The target is an ArnR1-like winged helix-turn-helix domain-containing protein from the TACK group.

Target sequence: MKYRSRTDITAQILEAANGGVTKTKIMYKAFLSYAQLKEYLTVLVENKLLEYIEGEQIYKTTDKGNRFLKIYNQIGEYVAPDLEK

Starting nanobody sequence: QVKLEESGGGLVQAGGSLRLSCAASGSISIVNAIGWFRQAPGKEREFVADIILVNSGTYYADSVKGRFTIYRDNYKNTVYLQMNSLKPEDTAVYYCNALSLELLPDYWGQGTQVTVSS

Modelled complex:
């Protein structure tokens, strides 16, 4: 079992919600308890990384969320492999 | 908190060059990327260029590739946007933006006007 930071969990949620998905699918794709799901969705919507589309009851990753992902992936790619050597 | 201050805007002839500066201060150790965005009258704010501070990796909008260069000065905590071969359609208010993966609110500067005359 690998431990995940809050930033790792955020990235998994944003990746899962690209194109728009239900909160239940986010929960399963990001391996969250219901309590974690509620906390993360609240914070990510407040910070405009996700948007909630009420009429369809889905969450969708925003342009800001996708910029977060791009930066997250670049930092992980350069930092983690080098440090393990 | 992070504070951003843009400078270097102005009026320039088509084909000319300008260099914008974005000076960052405050809790800059938490900043992972600094980017430039622009907003022309009647249009939405659009992405121009980004630099990732840990590795200096850069990204550009297609409309500016080959003409604009983003780079940083580690000694001054300043990011620059060198704009060459300027066109009238580059006329906009240019904003710098700081993004932290750790603190989710991003940070914006006040903007600097760039006007390119034909």
């Amino acid at each position: 079992m690998k431990y995940r930071s809050r930033t790792d969990i955020t990235a998994q949620i944003l990746e899962a919600a690209n194109g728009g998905v239900t909160k239940t699918k986010i929960m399963y794709k990001a391996f969250l308890s219901y309590a974690q799901l509620k906390e993360y969705l609240t914070v990510l919507v407040e910070n405009k990384l996700l948007e909630y589309i009420e009429g369809e009851q889905i969450y969708k990753t925003t342009d800001k969320g996708n910029r977060f992902l791009k930066i997250y992936n670049q930092i992980g790619e350069y930092v983690a492999p080098d440090l393990e050597k | 908190q992070v504070k951003l201050e843009e400078s270097g805007g102005g009026l320039v002839q088509a084909g000319g060059s300008l260099r914008l500066s974005c000076a960052a201060s405050g809790s800059i150790s938490i900043v992972n990327a600094i980017g430039w965005f622009r907003q022309a009258p009647g249009k939405e704010r659009e992405f121009v260029a980004d630099i990732i501070l840990v590795n200096s990796g850069t990204y550009y909008a297609d409309s500016v590739k080959g003409r604009f260069t983003i780079y940083r000065d580690n000694y001054k905590n300043t990011v620059y946007l060198q704009m060459n071969s300027l066109k009238p359609e580059d006329t906009a208010v240019y904003y710098c933006n700081a993004l932290s993966l750790e603190l989710l609110p991003d940070y914006w500067g006040q903007g600097t006007q760039v006007t390119v005359s034909s």

All structures and binding outcomes here are computed predictions, and none comes from an experiment.

What does G35R do in the binder's CDR1?

Result: It is predicted to destabilize the complex severely. The glycine only grazes target R67, and with arginine no reliable binding pose emerges. A long, positive side chain may crowd and repel R67.

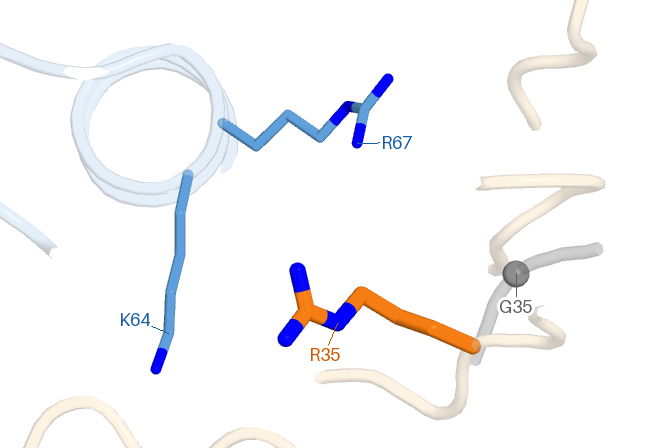
G35R near target K64 and R67, with the old side chain gray, the new one orange and target residues blue. These views use one predicted model apiece and draw its polar contacts as dashes; the text follows the consensus of the predictions, so the two can differ.

What about G35W+N97T+L104E, spanning CDR1 and CDR3?

Result: The predicted loss is large. In the parent sequence, N97 hydrogen-bonds to target R67, while L104 rests against target N47, L49 and F68. Glutamate seems ill suited to that largely hydrophobic patch, but the variant has no dependable pose and the mutations' effects cannot be separated.

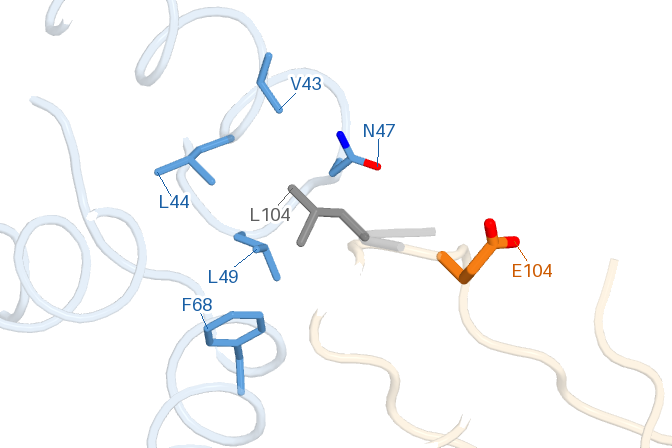
L104E beside target V43, L44, N47, L49 and F68.

How does G35W fare alone?

Result: It greatly underperforms the parent sequence in silico, again without a settled pose. Since both a charged and an aromatic replacement do poorly, the space near target R67 probably cannot take bulk.

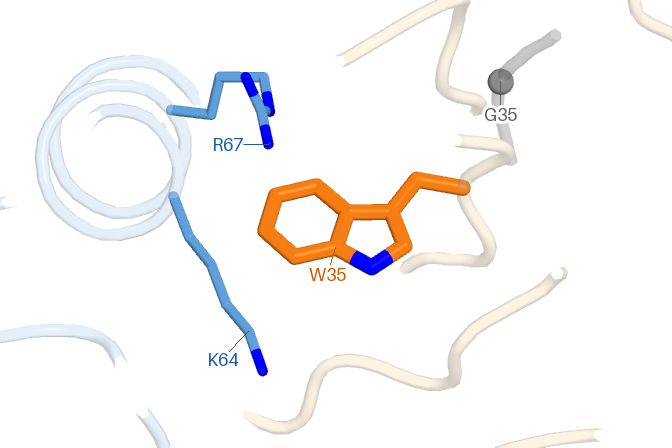
G35W with target K64 and R67.

Does shortening a CDR2 side chain through I52V matter?

Result: The modelled interaction is essentially unchanged. Isoleucine touches target I71 and Q74, whereas valine touches Q74 and I75, apparently an even trade along the helix. The parent sequence stays.

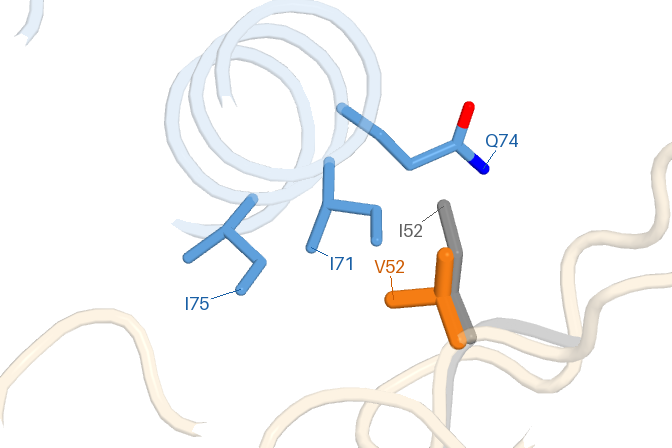
I52V against target I71, Q74 and I75.

What follows from Y59R+N97T+L104I, in CDR2 and CDR3?

Result: The predicted effect is strongly negative, and the binder cannot be placed with confidence. Binder Y59 lies against target K70 and Q74 in the parent sequence, so arginine might meet charge repulsion. The step also shortens the hydrogen-bond partner of target R67 and reshapes the side chain on target F68, leaving the cause open.

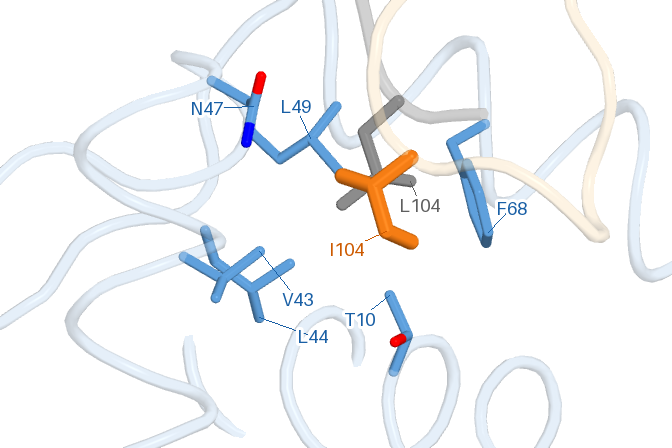
L104I among target T10, V43, L44, N47, L49 and F68.

How does V31L+I52V+L99F, a mutation in each CDR, compare?

Result: It performs about like the parent sequence in silico and is not kept. Binder F99 adds target K64 and F68 to leucine's contacts with R67 and I71. Binder V52 adds target I75, and position 31 still makes no lasting contact. The contacts do not explain why broader packing brings no gain.

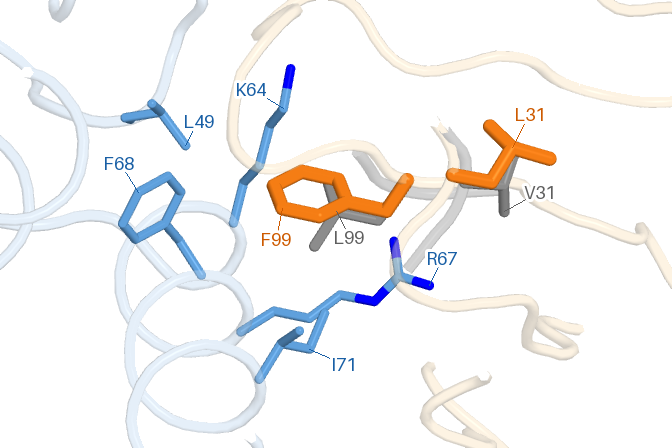
L99F and V31L, shown with target L49, K64, R67, F68 and I71.

What happens with P105A in CDR3?

Result: It is predicted to stabilize the complex and enters the parent sequence. Proline leans on target N47, while alanine has no persistent contact, so direct packing does not account for the gain. Removing proline's backbone constraint may let the loop settle differently.

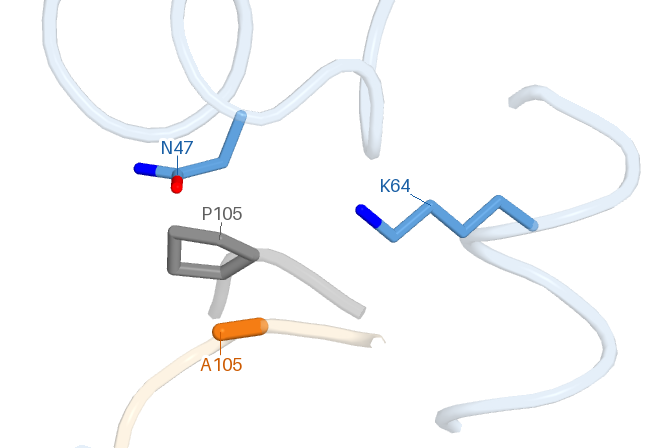
P105A near target N47 and K64.

What does G57V+L99F+D106E do across CDR2 and CDR3?

Result: The modelled interaction gets stronger, and all three mutations carry forward. Binder V57 reaches target Q74, where glycine has no steady contact. Binder F99 covers target K64, R67, F68 and I71, while leucine in this background meets only R67. At binder position 106, the salt bridge moves from target K64 to R67, and binder L104 gains a backbone hydrogen bond with K64. No single mutation can be credited.

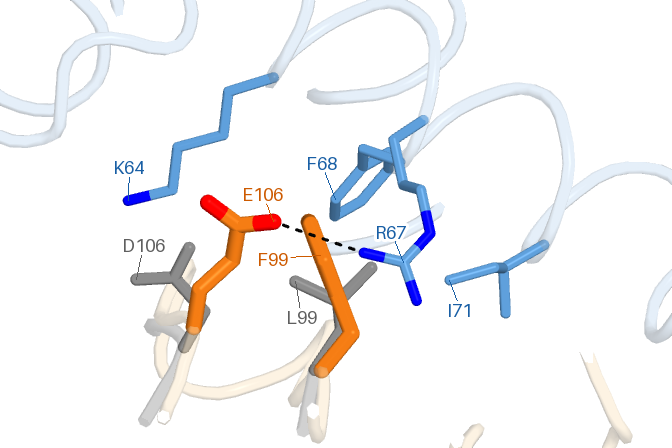
L99F and D106E with target K64, R67, F68 and I71.

How does the complex respond to F99V?

Result: There is a large predicted loss, so F99 stays. Valine still touches target R67, F68 and I71 but no longer reaches K64. The broad aromatic ring probably fills this surface more completely than a small branched side chain can.

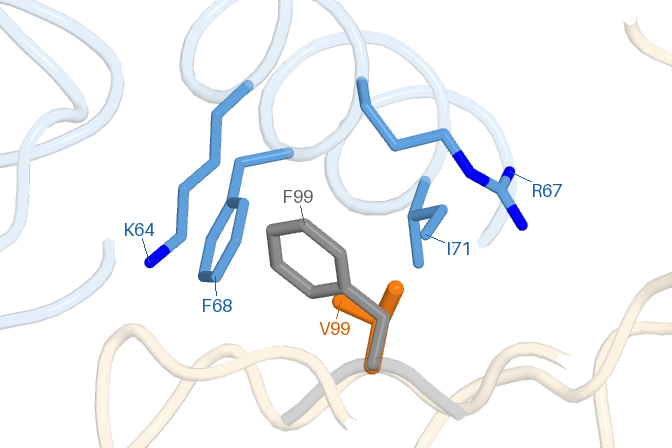
F99V facing target K64, R67, F68 and I71.

What if I52K puts a charge into CDR2?

Result: The predicted effect is positive, and K52 joins the parent sequence. Lysine keeps isoleucine's packing against target I71, Q74 and I75 and adds a hydrogen bond to Q74. Its hydrocarbon stem and polar tip seem to suit this mixed surface. Binder N55 also gains a hydrogen bond to the Q74 backbone, although binder E106 loses its salt bridge to target R67.

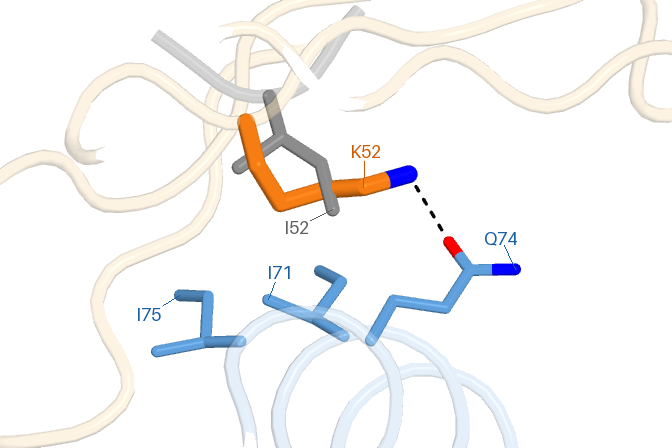
I52K alongside target I71, Q74 and I75.

What is the effect of Y59S, also in CDR2?

Result: The prediction hardly moves, and Y59 is retained. Serine replaces tyrosine's packing against target K70 and Q74 with a hydrogen bond to Q74, which may compensate for the missing ring.

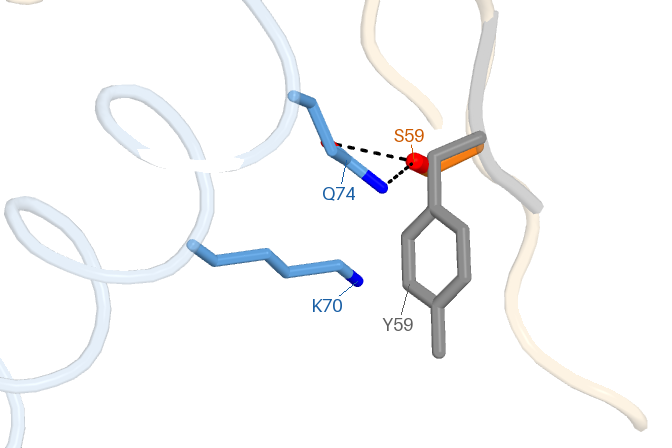
Y59S with target K70 and Q74.

Does A105E in CDR3 make a difference?

Result: The predicted effect is neutral, so alanine remains. Both side chains merely brush target K64, and glutamate forms no salt bridge despite the opposite charge nearby.

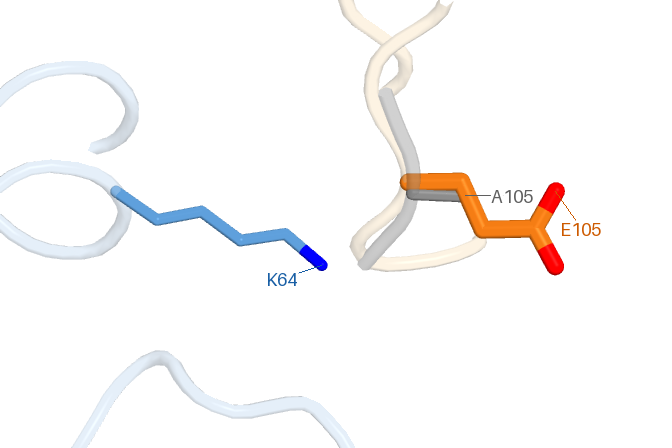
A105E next to target K64.

How does V57I+L101H+E106D fare?

Result: The modelled interaction gets much weaker, with no trustworthy pose. In the parent sequence, V57 skims target Q74, E106 rests on target K64, and L101 nestles among target T7, F68, I71 and Y72. Polar histidine in that mostly hydrophobic site is a plausible cause, though this step does not isolate it.

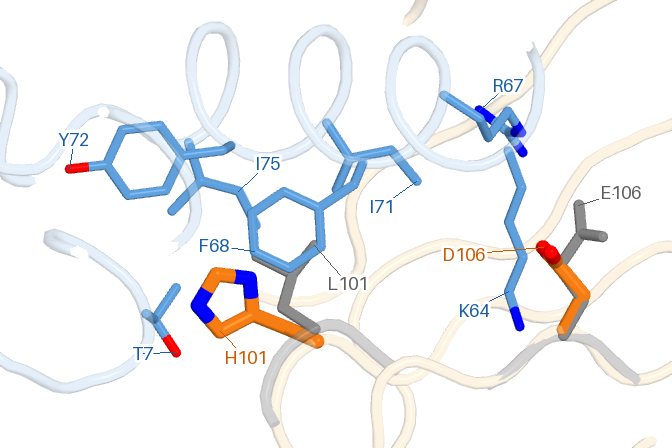
L101H and E106D laid onto the parent sequence's pose, with target T7, K64, R67, F68, I71, Y72 and I75.

What comes of K52T+F99Q+L104H?

Result: It underperforms by a wide margin in silico. Binder T52 loses target I71 and the hydrogen bond to Q74, and Q99 scarcely meets the surface that phenylalanine covers. Binder H104 hydrogen-bonds to target N47 but gives up L44 and F68, while binder D50 switches its salt bridge from target R67 to K70. The new polar contacts apparently cannot make up for these losses.

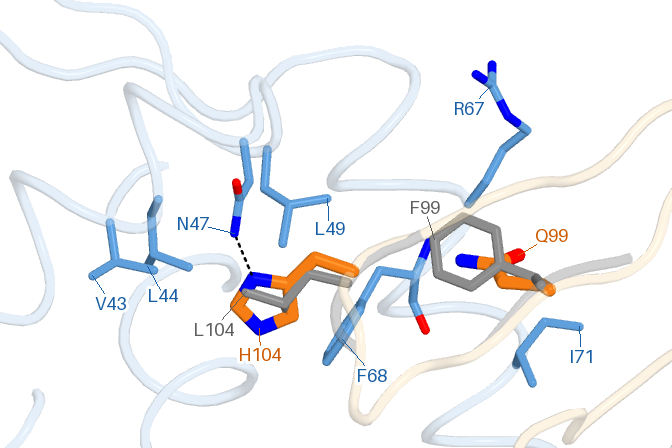
L104H and F99Q with target V43, L44, N47, L49, R67, F68 and I71.

What does E106F do near the end of CDR3?

Result: It is predicted to destabilize the complex greatly, leaving the pose uncertain. Glutamate lies against target K64, close to R67. Even without a salt bridge, an acid probably suits these positive surroundings better than a bulky nonpolar ring.

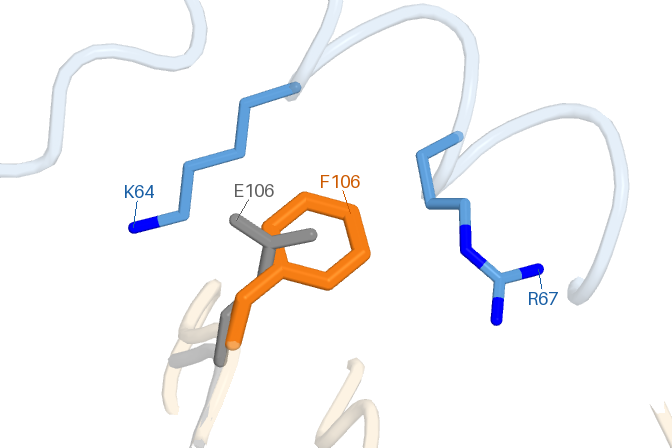
E106F laid onto the parent sequence's pose, with target K64 and R67.

What if K52I+F99L+E106D restores three starting residues?

Result: The step brings a predicted loss. Binder positions 52 and 55 lose their hydrogen bonds to target Q74, and binder L99 touches only target R67. Binder D106 forms a salt bridge with target K64 and binder Y59 hydrogen-bonds to Q74, but these seem insufficient to compensate.

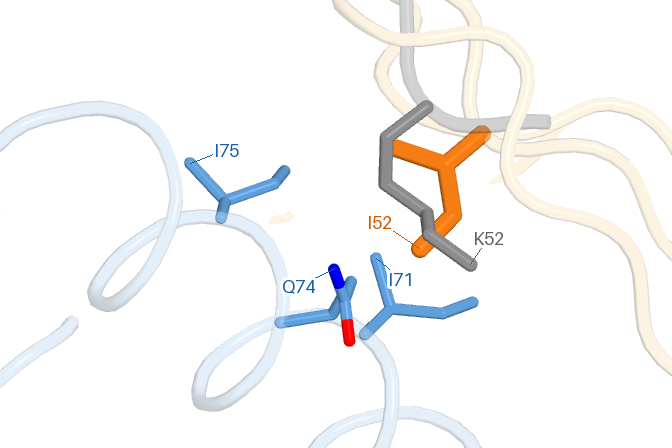
K52I beside target I71, Q74 and I75.

How does N55I+F99V+L104W compare with the parent sequence?

Result: The predicted effect is sharply negative. Binder W104 keeps leucine's contacts, extends to target R6 and V43 and hydrogen-bonds to target T10. However, binder V99 retains only target I71, and binder I55 trades the hydrogen bond to target Q74 for packing on I75 and Y78. F99V alone gives a large predicted loss, so tryptophan's own effect is unclear.

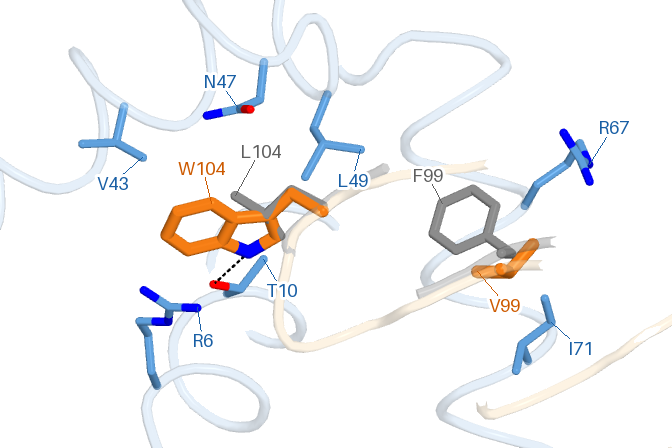
L104W and F99V with target R6, T10, V43, N47, L49, R67 and I71.

What happens with V57K+F99L+A105P?

Result: The modelled interaction becomes far weaker, and no convincing pose is found. The step puts a charge near target Q74, removes the ring covering target K64, R67, F68 and I71, and returns proline to CDR3. Undoing earlier accepted mutations may contribute, but their share cannot be separated from lysine's.

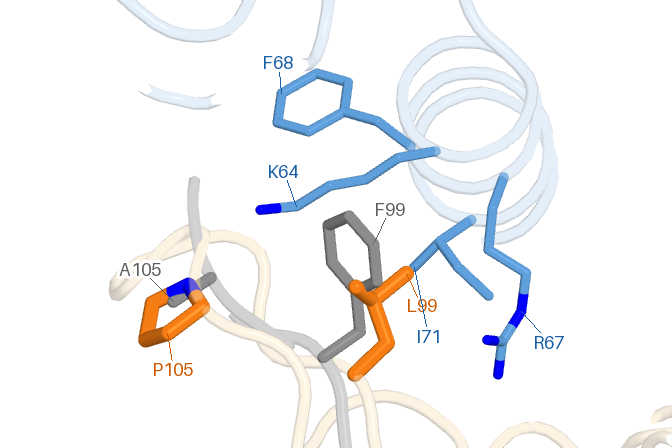
F99L and A105P with target K64, R67, F68 and I71.

The best design overall carries I52K+G57V+L99F+P105A+D106E. It far outperforms the starting nanobody in silico, and its interface is predicted with confidence.

Final sequence: QVKLEESGGGLVQAGGSLRLSCAASGSISIVNAIGWFRQAPGKEREFVADIKLVNSVTYYADSVKGRFTIYRDNYKNTVYLQMNSLKPEDTAVYYCNAFSLELLAEYWGQGTQVTVSS

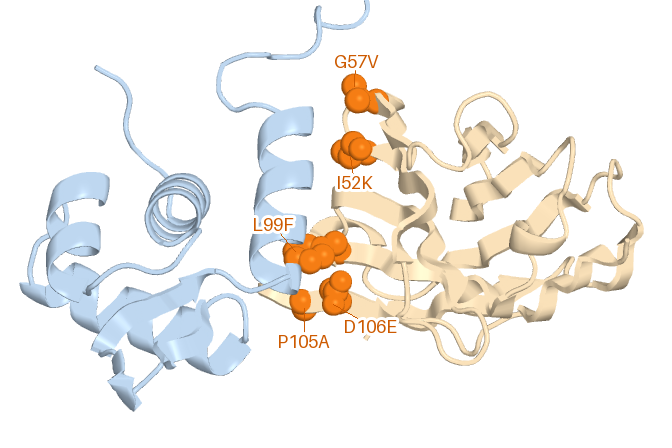
The whole final complex, with the target pale blue, the binder pale orange and side chains that differ from the start as orange spheres.

What does this target want from a binder?

The predictions favor a hydrophobic CDR3 gathered around target F68. Binder F99 lays an aromatic ring across target K64, R67, F68 and I71, binder L101 reaches target T7 and Y72, and binder L104 covers target L44, N47 and L49. The evidence is most direct for F99, since the leucines change only alongside other mutations.

Around that core, they favor polar partners: binder K52 and N55 hydrogen-bonding to target Q74, and an acid at binder position 106 beside target K64. Binder D50 and N97 engage target R67 in the model, though neither is tested alone. Alanine is preferred to proline at binder position 105, while glutamate there or serine at 59 is tolerated.

The predictions disfavor bulk at binder position 35, a small side chain such as valine at 99, phenylalanine at 106, and combinations that put polar residues at 99, 101 or 104.